Designing a minibinder for an RlpA-like barrel protein

An aspartate, its negative charge set in a loop among small glycines and alanines, marks the binding site on this target, an RlpA-like double-psi beta-barrel domain-containing protein from Exobasidiales. Nothing here is tested at the bench: all structures and effects on binding are model predictions.

Target: MRLSTIALTLFAVGVSASMATEDLSPRSSAVASRDFERKIQARDPKKHHHKQRGDMLLTDAKFTWYGGGQLDAPACGGPTPNRNDRVVAVPTSSPAKCGDEVHLHHGGKMVKAKVVDYCSGCSDHQFDLTQGTFEALAALEVGELSGAHVRIIPQ

Starting binder: NYWEELVRAESSRAGFIALANRGQREYRERREQNPSPEARRALRAFIDFLRLQFRARGIPFRIQ

Backbone model:
């Protein structure tokens, strides 16, 4: 009788060290959003009913890409973008406005783009990237990137 | 409008995509021949319409 049941008891102890993940990303993301809103309010107490837009962080973002005839007549005005232009269409619900710079983060990579259009069919956190902008993060065949985040730099 | 009616009525995937590309090309050509703010808005409105139609059909939005 050399089949030892004793070996099973040691199995549960060796991995306990990784339980220090109580600081969950979803809560940190929510806190970051509230901190951002507070930062905007504290930043500009000046007269003339003037409010300045501060930097914004959008978590749980999704990136898709668009091209060809989809690029025509961008809502912010200006010419039809080229496929390799660093530009983006944002959801109509987005806090990002025409002409803002966005930093599009996914998988430890980042690309900068300018807001030139609105995406009427996008979900609230979905950004539609030109093919060249998307290719800075992943191959087009991937189709979409989830779990991304966006830093919005008002201009 | 005529193109929107054709696109809404088309049930086949291939026919739908063909009408979408043809309609968008016609709006683009109208604007190229007679540039105006109205022509730009019409082209824009048609692109917005197509995006919603592709979404409703579960087809990735792709036009030429």

The binder has 64 residues and meets the target through its second and third helices and its terminal loop. Below, residues numbered up to 64 are the binder's, and higher ones, including that aspartate, D72, are the target's. Each variant is compared with the template, the best design so far.

1. What does R40->M do in helix 3? Prediction: The variant underperforms in silico. R40 lies against target A73 and G77 and hydrogen-bonds to the backbone of P74 and G78. Methionine cannot donate such bonds, which may be why no reliable pose emerges.

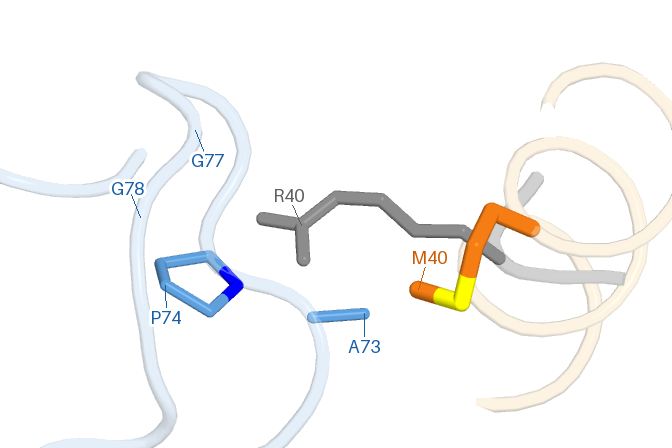
R40->M overlaid on the template's pose near target P74 and G78, with the old side chain gray, the new one orange and target residues blue. In every panel, a dashed line is a polar contact in that particular model; some don't hold up in repeat predictions, and the text doesn't count them.

2. How do R44->Y and R55->I fare together in helix 3? Prediction: They score below the template. R44 forms a salt bridge with target D117, and R55 bonds to the G121 backbone. Both positive charges disappear and the placement becomes uncertain, but neither substitution can be singled out.

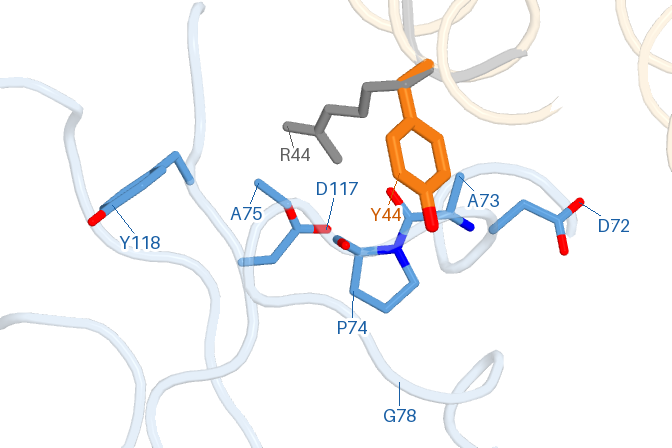
R44->Y overlaid on the template's pose near target A73, D117 and Y118.

3. What about Q24->H in helix 2? Prediction: It outperforms the starting design in silico and becomes the template. Histidine keeps glutamine's hydrogen bond to target D72, while also resting on G69 and bonding to its backbone. Binder I63 gains a backbone bond to G69 too. A compact polar ring seems well suited to reaching both target residues.

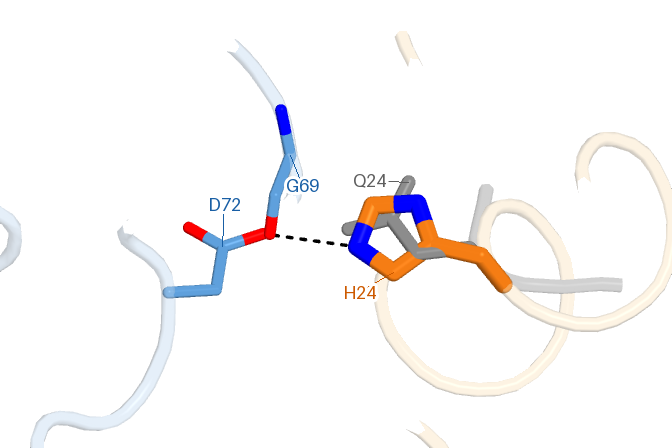
Q24->H beside target G69 and D72.

4. What follows from Y27->F in helix 2 with R51->Y in helix 3? Prediction: The pair scores far above the template, and both are carried forward. Position 27 has no consistent target contact either way. Y51 trades arginine's salt bridge with target D128 for a hydrogen bond and extends its packing from C119 and G121 to S120, which binder L52 now touches as well. That points to position 51, though its share is not isolated.

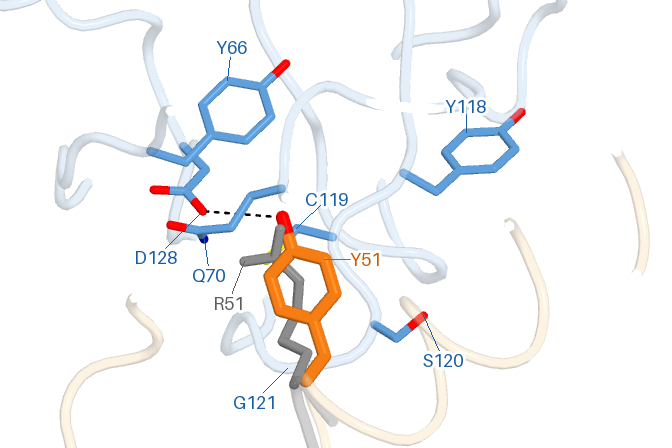
R51->Y with target C119, S120, G121 and D128.

5. How does helix 3 take I47->L and L52->D? Prediction: The complex is expected to be strongly destabilized. L47 sits against target D72 as isoleucine does. D52, however, gives up leucine's contact with S120, and binder D48 loses its hydrogen bond and packing there. Repulsion between D48 and D52, one turn apart, is a possible cause.

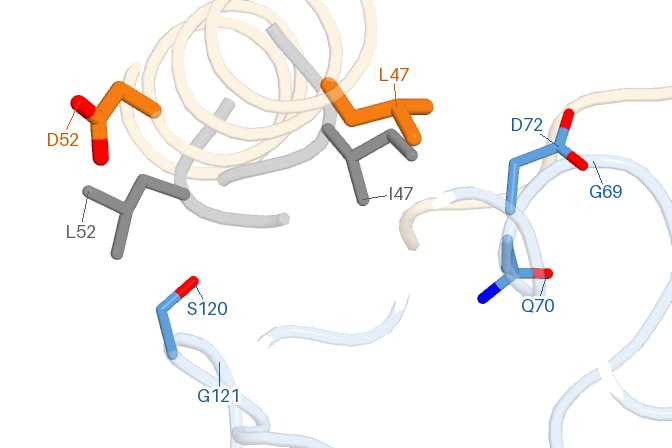
I47->L and L52->D near target D72 and S120.

6. What is the effect of Y51->F alone? Prediction: This variant falls far below the template. Phenylalanine still covers target S120 and G121 but loses C119 and the bond to D128. Binder H24 and D48 also lose their bonds to G69 and S120. Only a hydroxyl is removed, so a wholly nonpolar ring appears to suit this spot poorly.

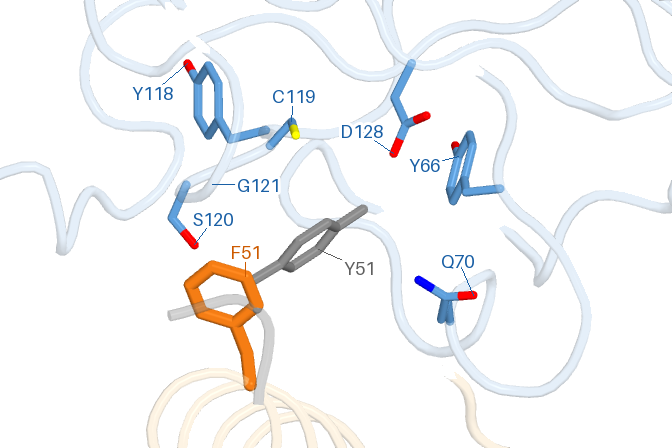
Y51->F with target C119, S120, G121 and D128.

7. And if Y51->F comes with F61->W in the terminal loop? Prediction: The variant badly underperforms in silico. F61 rests on target Q70 and bonds to it through its own backbone; the variant has no dependable pose. Since Y51->F is costly by itself, the larger tryptophan's effect remains unknown.

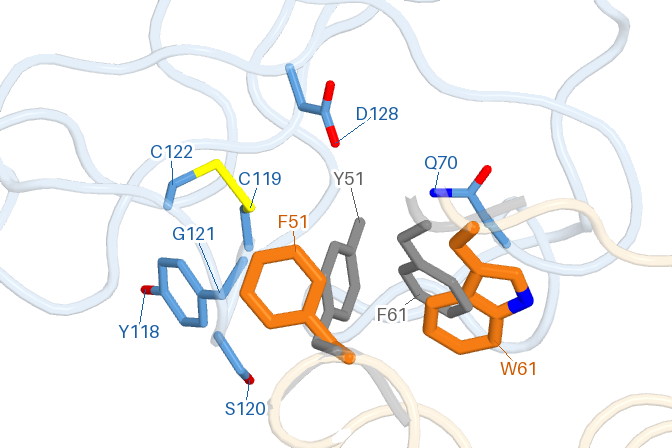
Y51->F and F61->W overlaid on the template's pose near target Q70, S120 and D128.

8. What happens with R44->Y and, in the terminal loop, I63->Y? Prediction: The pair scores far below the template. R44 contacts target A73 and A75 and pairs with D117, while I63 lies on G69 and Q70. Losing the salt bridge or crowding the loop could each explain why the binder cannot be placed with confidence.

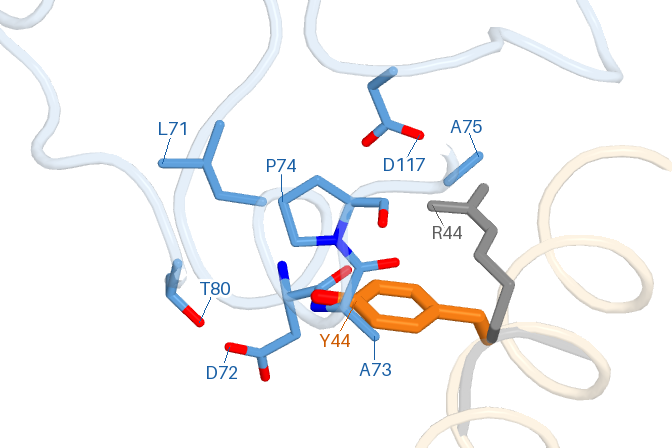
R44->Y overlaid on the template's pose near target A73, A75 and D117.

9. Where do H24->Y and R40->N lead? Prediction: They are computed to destabilize the complex greatly. No trustworthy pose remains. Tyrosine may be too long for histidine's place between target G69 and D72, and asparagine too short to reach the P74 and G78 backbone as arginine does.

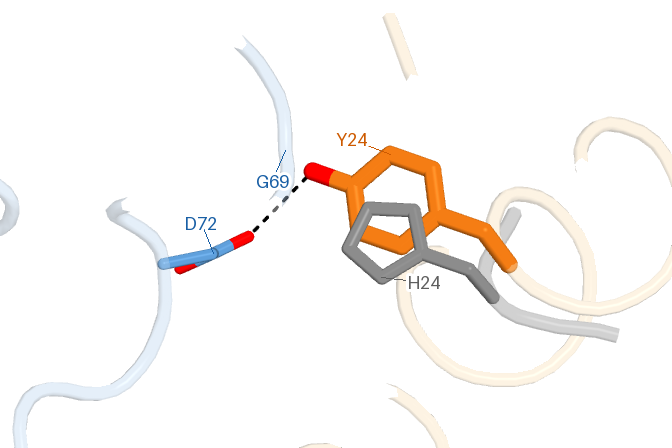
H24->Y beside target G69 and D72.

10. How do Y51->N and R55->K compare with the template? Prediction: They score much lower. Asparagine is polar but lacks the ring that Y51 lays across target C119 to G121. Lysine keeps the charge of R55, which bonds to G121, with a smaller head group. The pose is unresolved, as is each substitution's part.

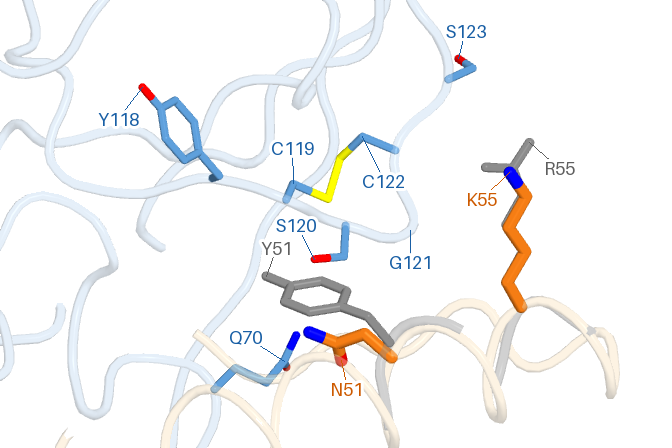
Y51->N and R55->K overlaid on the template's pose near target C119, S120 and G121.

11. What does L52->I change? Prediction: The variant scores level with the template, so leucine stays. Both side chains touch target S120, and this contact seems indifferent to where the hydrocarbon branches.

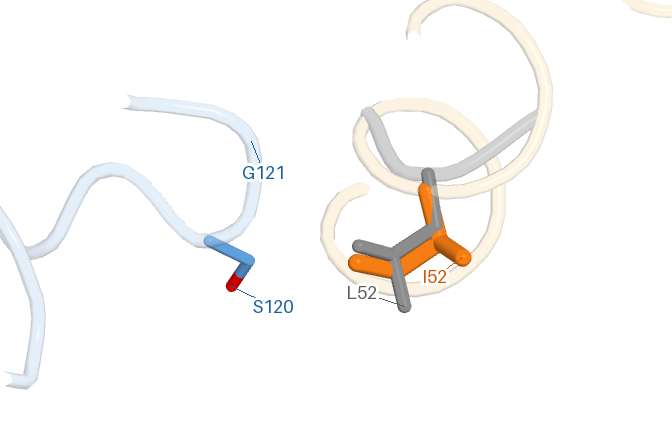
L52->I beside target S120 and G121.

12. What comes of H24->Y with L43->Y in helix 3? Prediction: This variant underperforms by a wide margin in silico. H24 bonds to target G69 and D72, and L43 fits against D72 and A73. Two larger rings may overcrowd this stretch, although there is no credible pose to show it.

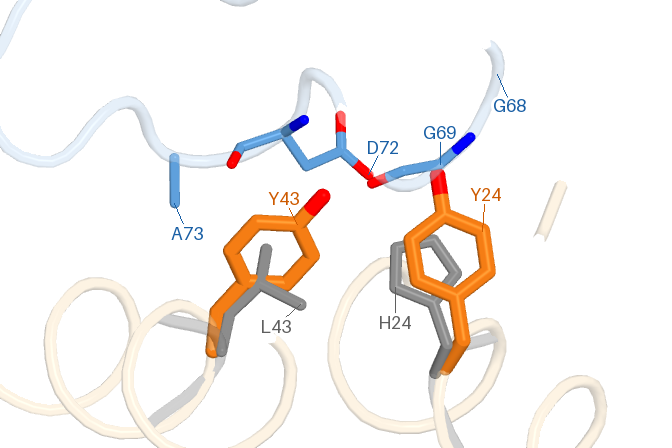
H24->Y and L43->Y overlaid on the template's pose near target G69, D72 and A73.

13. What is the result of R55->A? Prediction: The variant performs about the same, and the template is unchanged. Alanine still touches target G121 but cannot make arginine's hydrogen bond to its backbone. That bond and the positive charge therefore look dispensable.

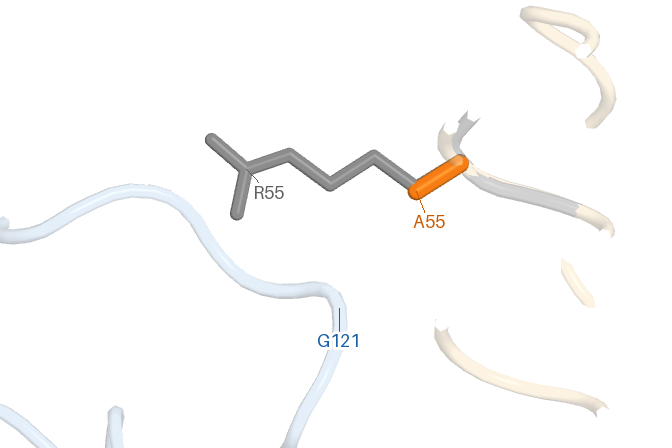
R55->A beside target G121, with the old binder overlaid on the new pose.

14. How do I47->F and F61->M fare? Prediction: A large destabilization of the complex is expected. I47 sits against target D72, where phenylalanine adds bulk, and methionine removes the flat ring that rests on Q70. Either could account for the lack of a convincing pose.

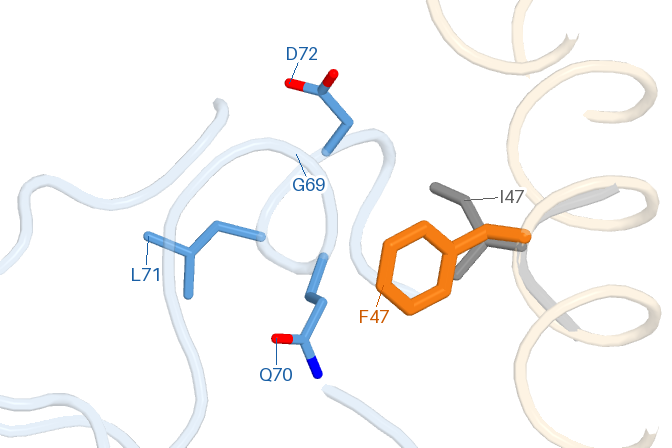
I47->F overlaid on the template's pose near target Q70 and D72.

15. What about R31->Y in helix 2 with Y51->H? Prediction: The pair outperforms the template in silico and replaces it. R31 only grazes target A73, and Y31 makes no lasting contact. H51 keeps only the packing on G121, giving up C119, S120 and the D128 bond, and binder L52 leaves S120. The contacts do not explain the gain, but they suggest that a bond to D128 is not essential.

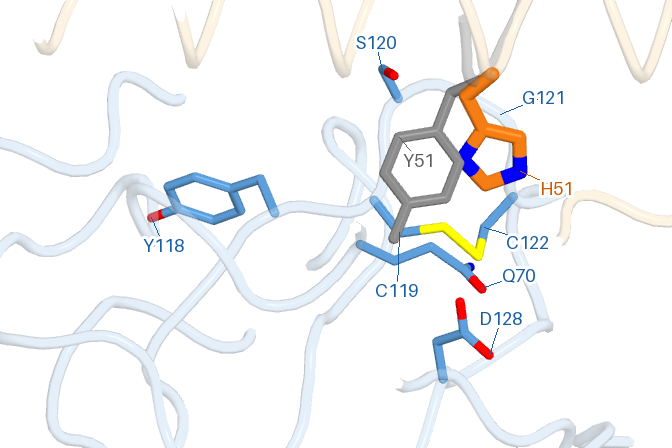
Y51->H with target C119, S120, G121 and D128.

16. What do R55->M and, at the binder's tip, Q64->F do? Prediction: They score below the template. M55 stays against target G121 without the hydrogen bond. F64 merely brushes G68 and G69, losing Q64's backbone bond to G69. As alanine is tolerated at 55, position 64 is the likelier cause, though neither substitution is tested alone.

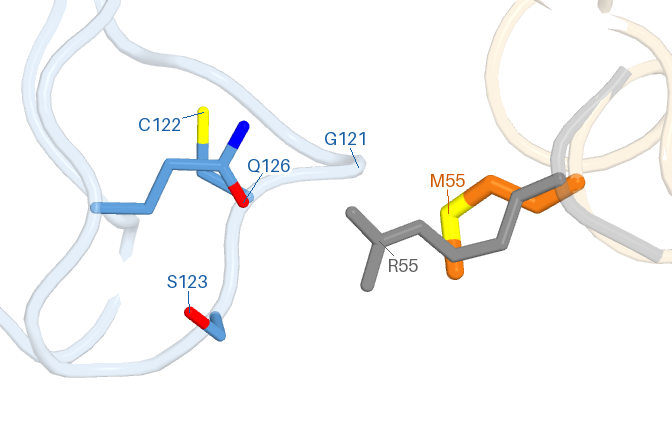
R55->M near target G121, C122 and S123.

The best design is variant 15, which carries Q24->H, Y27->F, R31->Y and R51->H. It scores far above the start, with a confidently modelled interface.

Final binder: NYWEELVRAESSRAGFIALANRGHREFRERYEQNPSPEARRALRAFIDFLHLQFRARGIPFRIQ

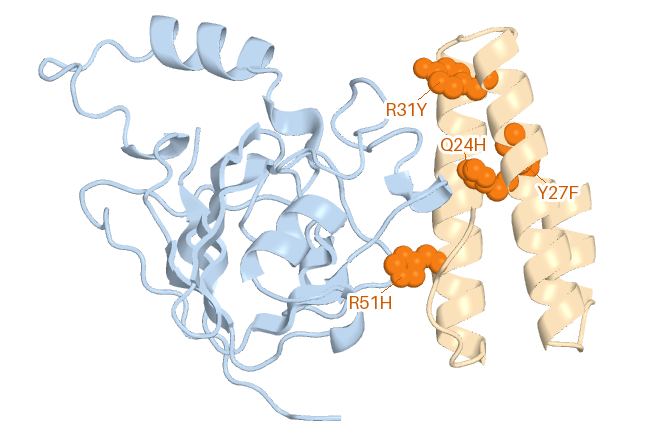
The final complex, with the target pale blue, the binder pale orange and side chains that differ from the start as orange spheres.

What does this target want from a binder? Around its D72, the predictions favor histidine at 24, which also reaches G69, a salt bridge from R28, and aliphatic side chains at 43 and 47. They favor arginine at 40 for the P74 and G78 backbone, and at 44 for D117. Along S120 and G121, the best design uses D48 for a hydrogen bond and a ring with a polar group at 51, where histidine and tyrosine both appear in improved variants. Position 52 tolerates isoleucine, and 55 tolerates alanine. Binder residues 61 to 64 hold target W65, G69 and Q70, largely through backbone hydrogen bonds.

The predictions argue most directly against methionine at 40 and phenylalanine at 51. Larger aromatics at 24, 43, 47, 63 or 64, tyrosine at 44 and aspartate at 52 also look unfavorable, although the evidence for each comes only from paired substitutions.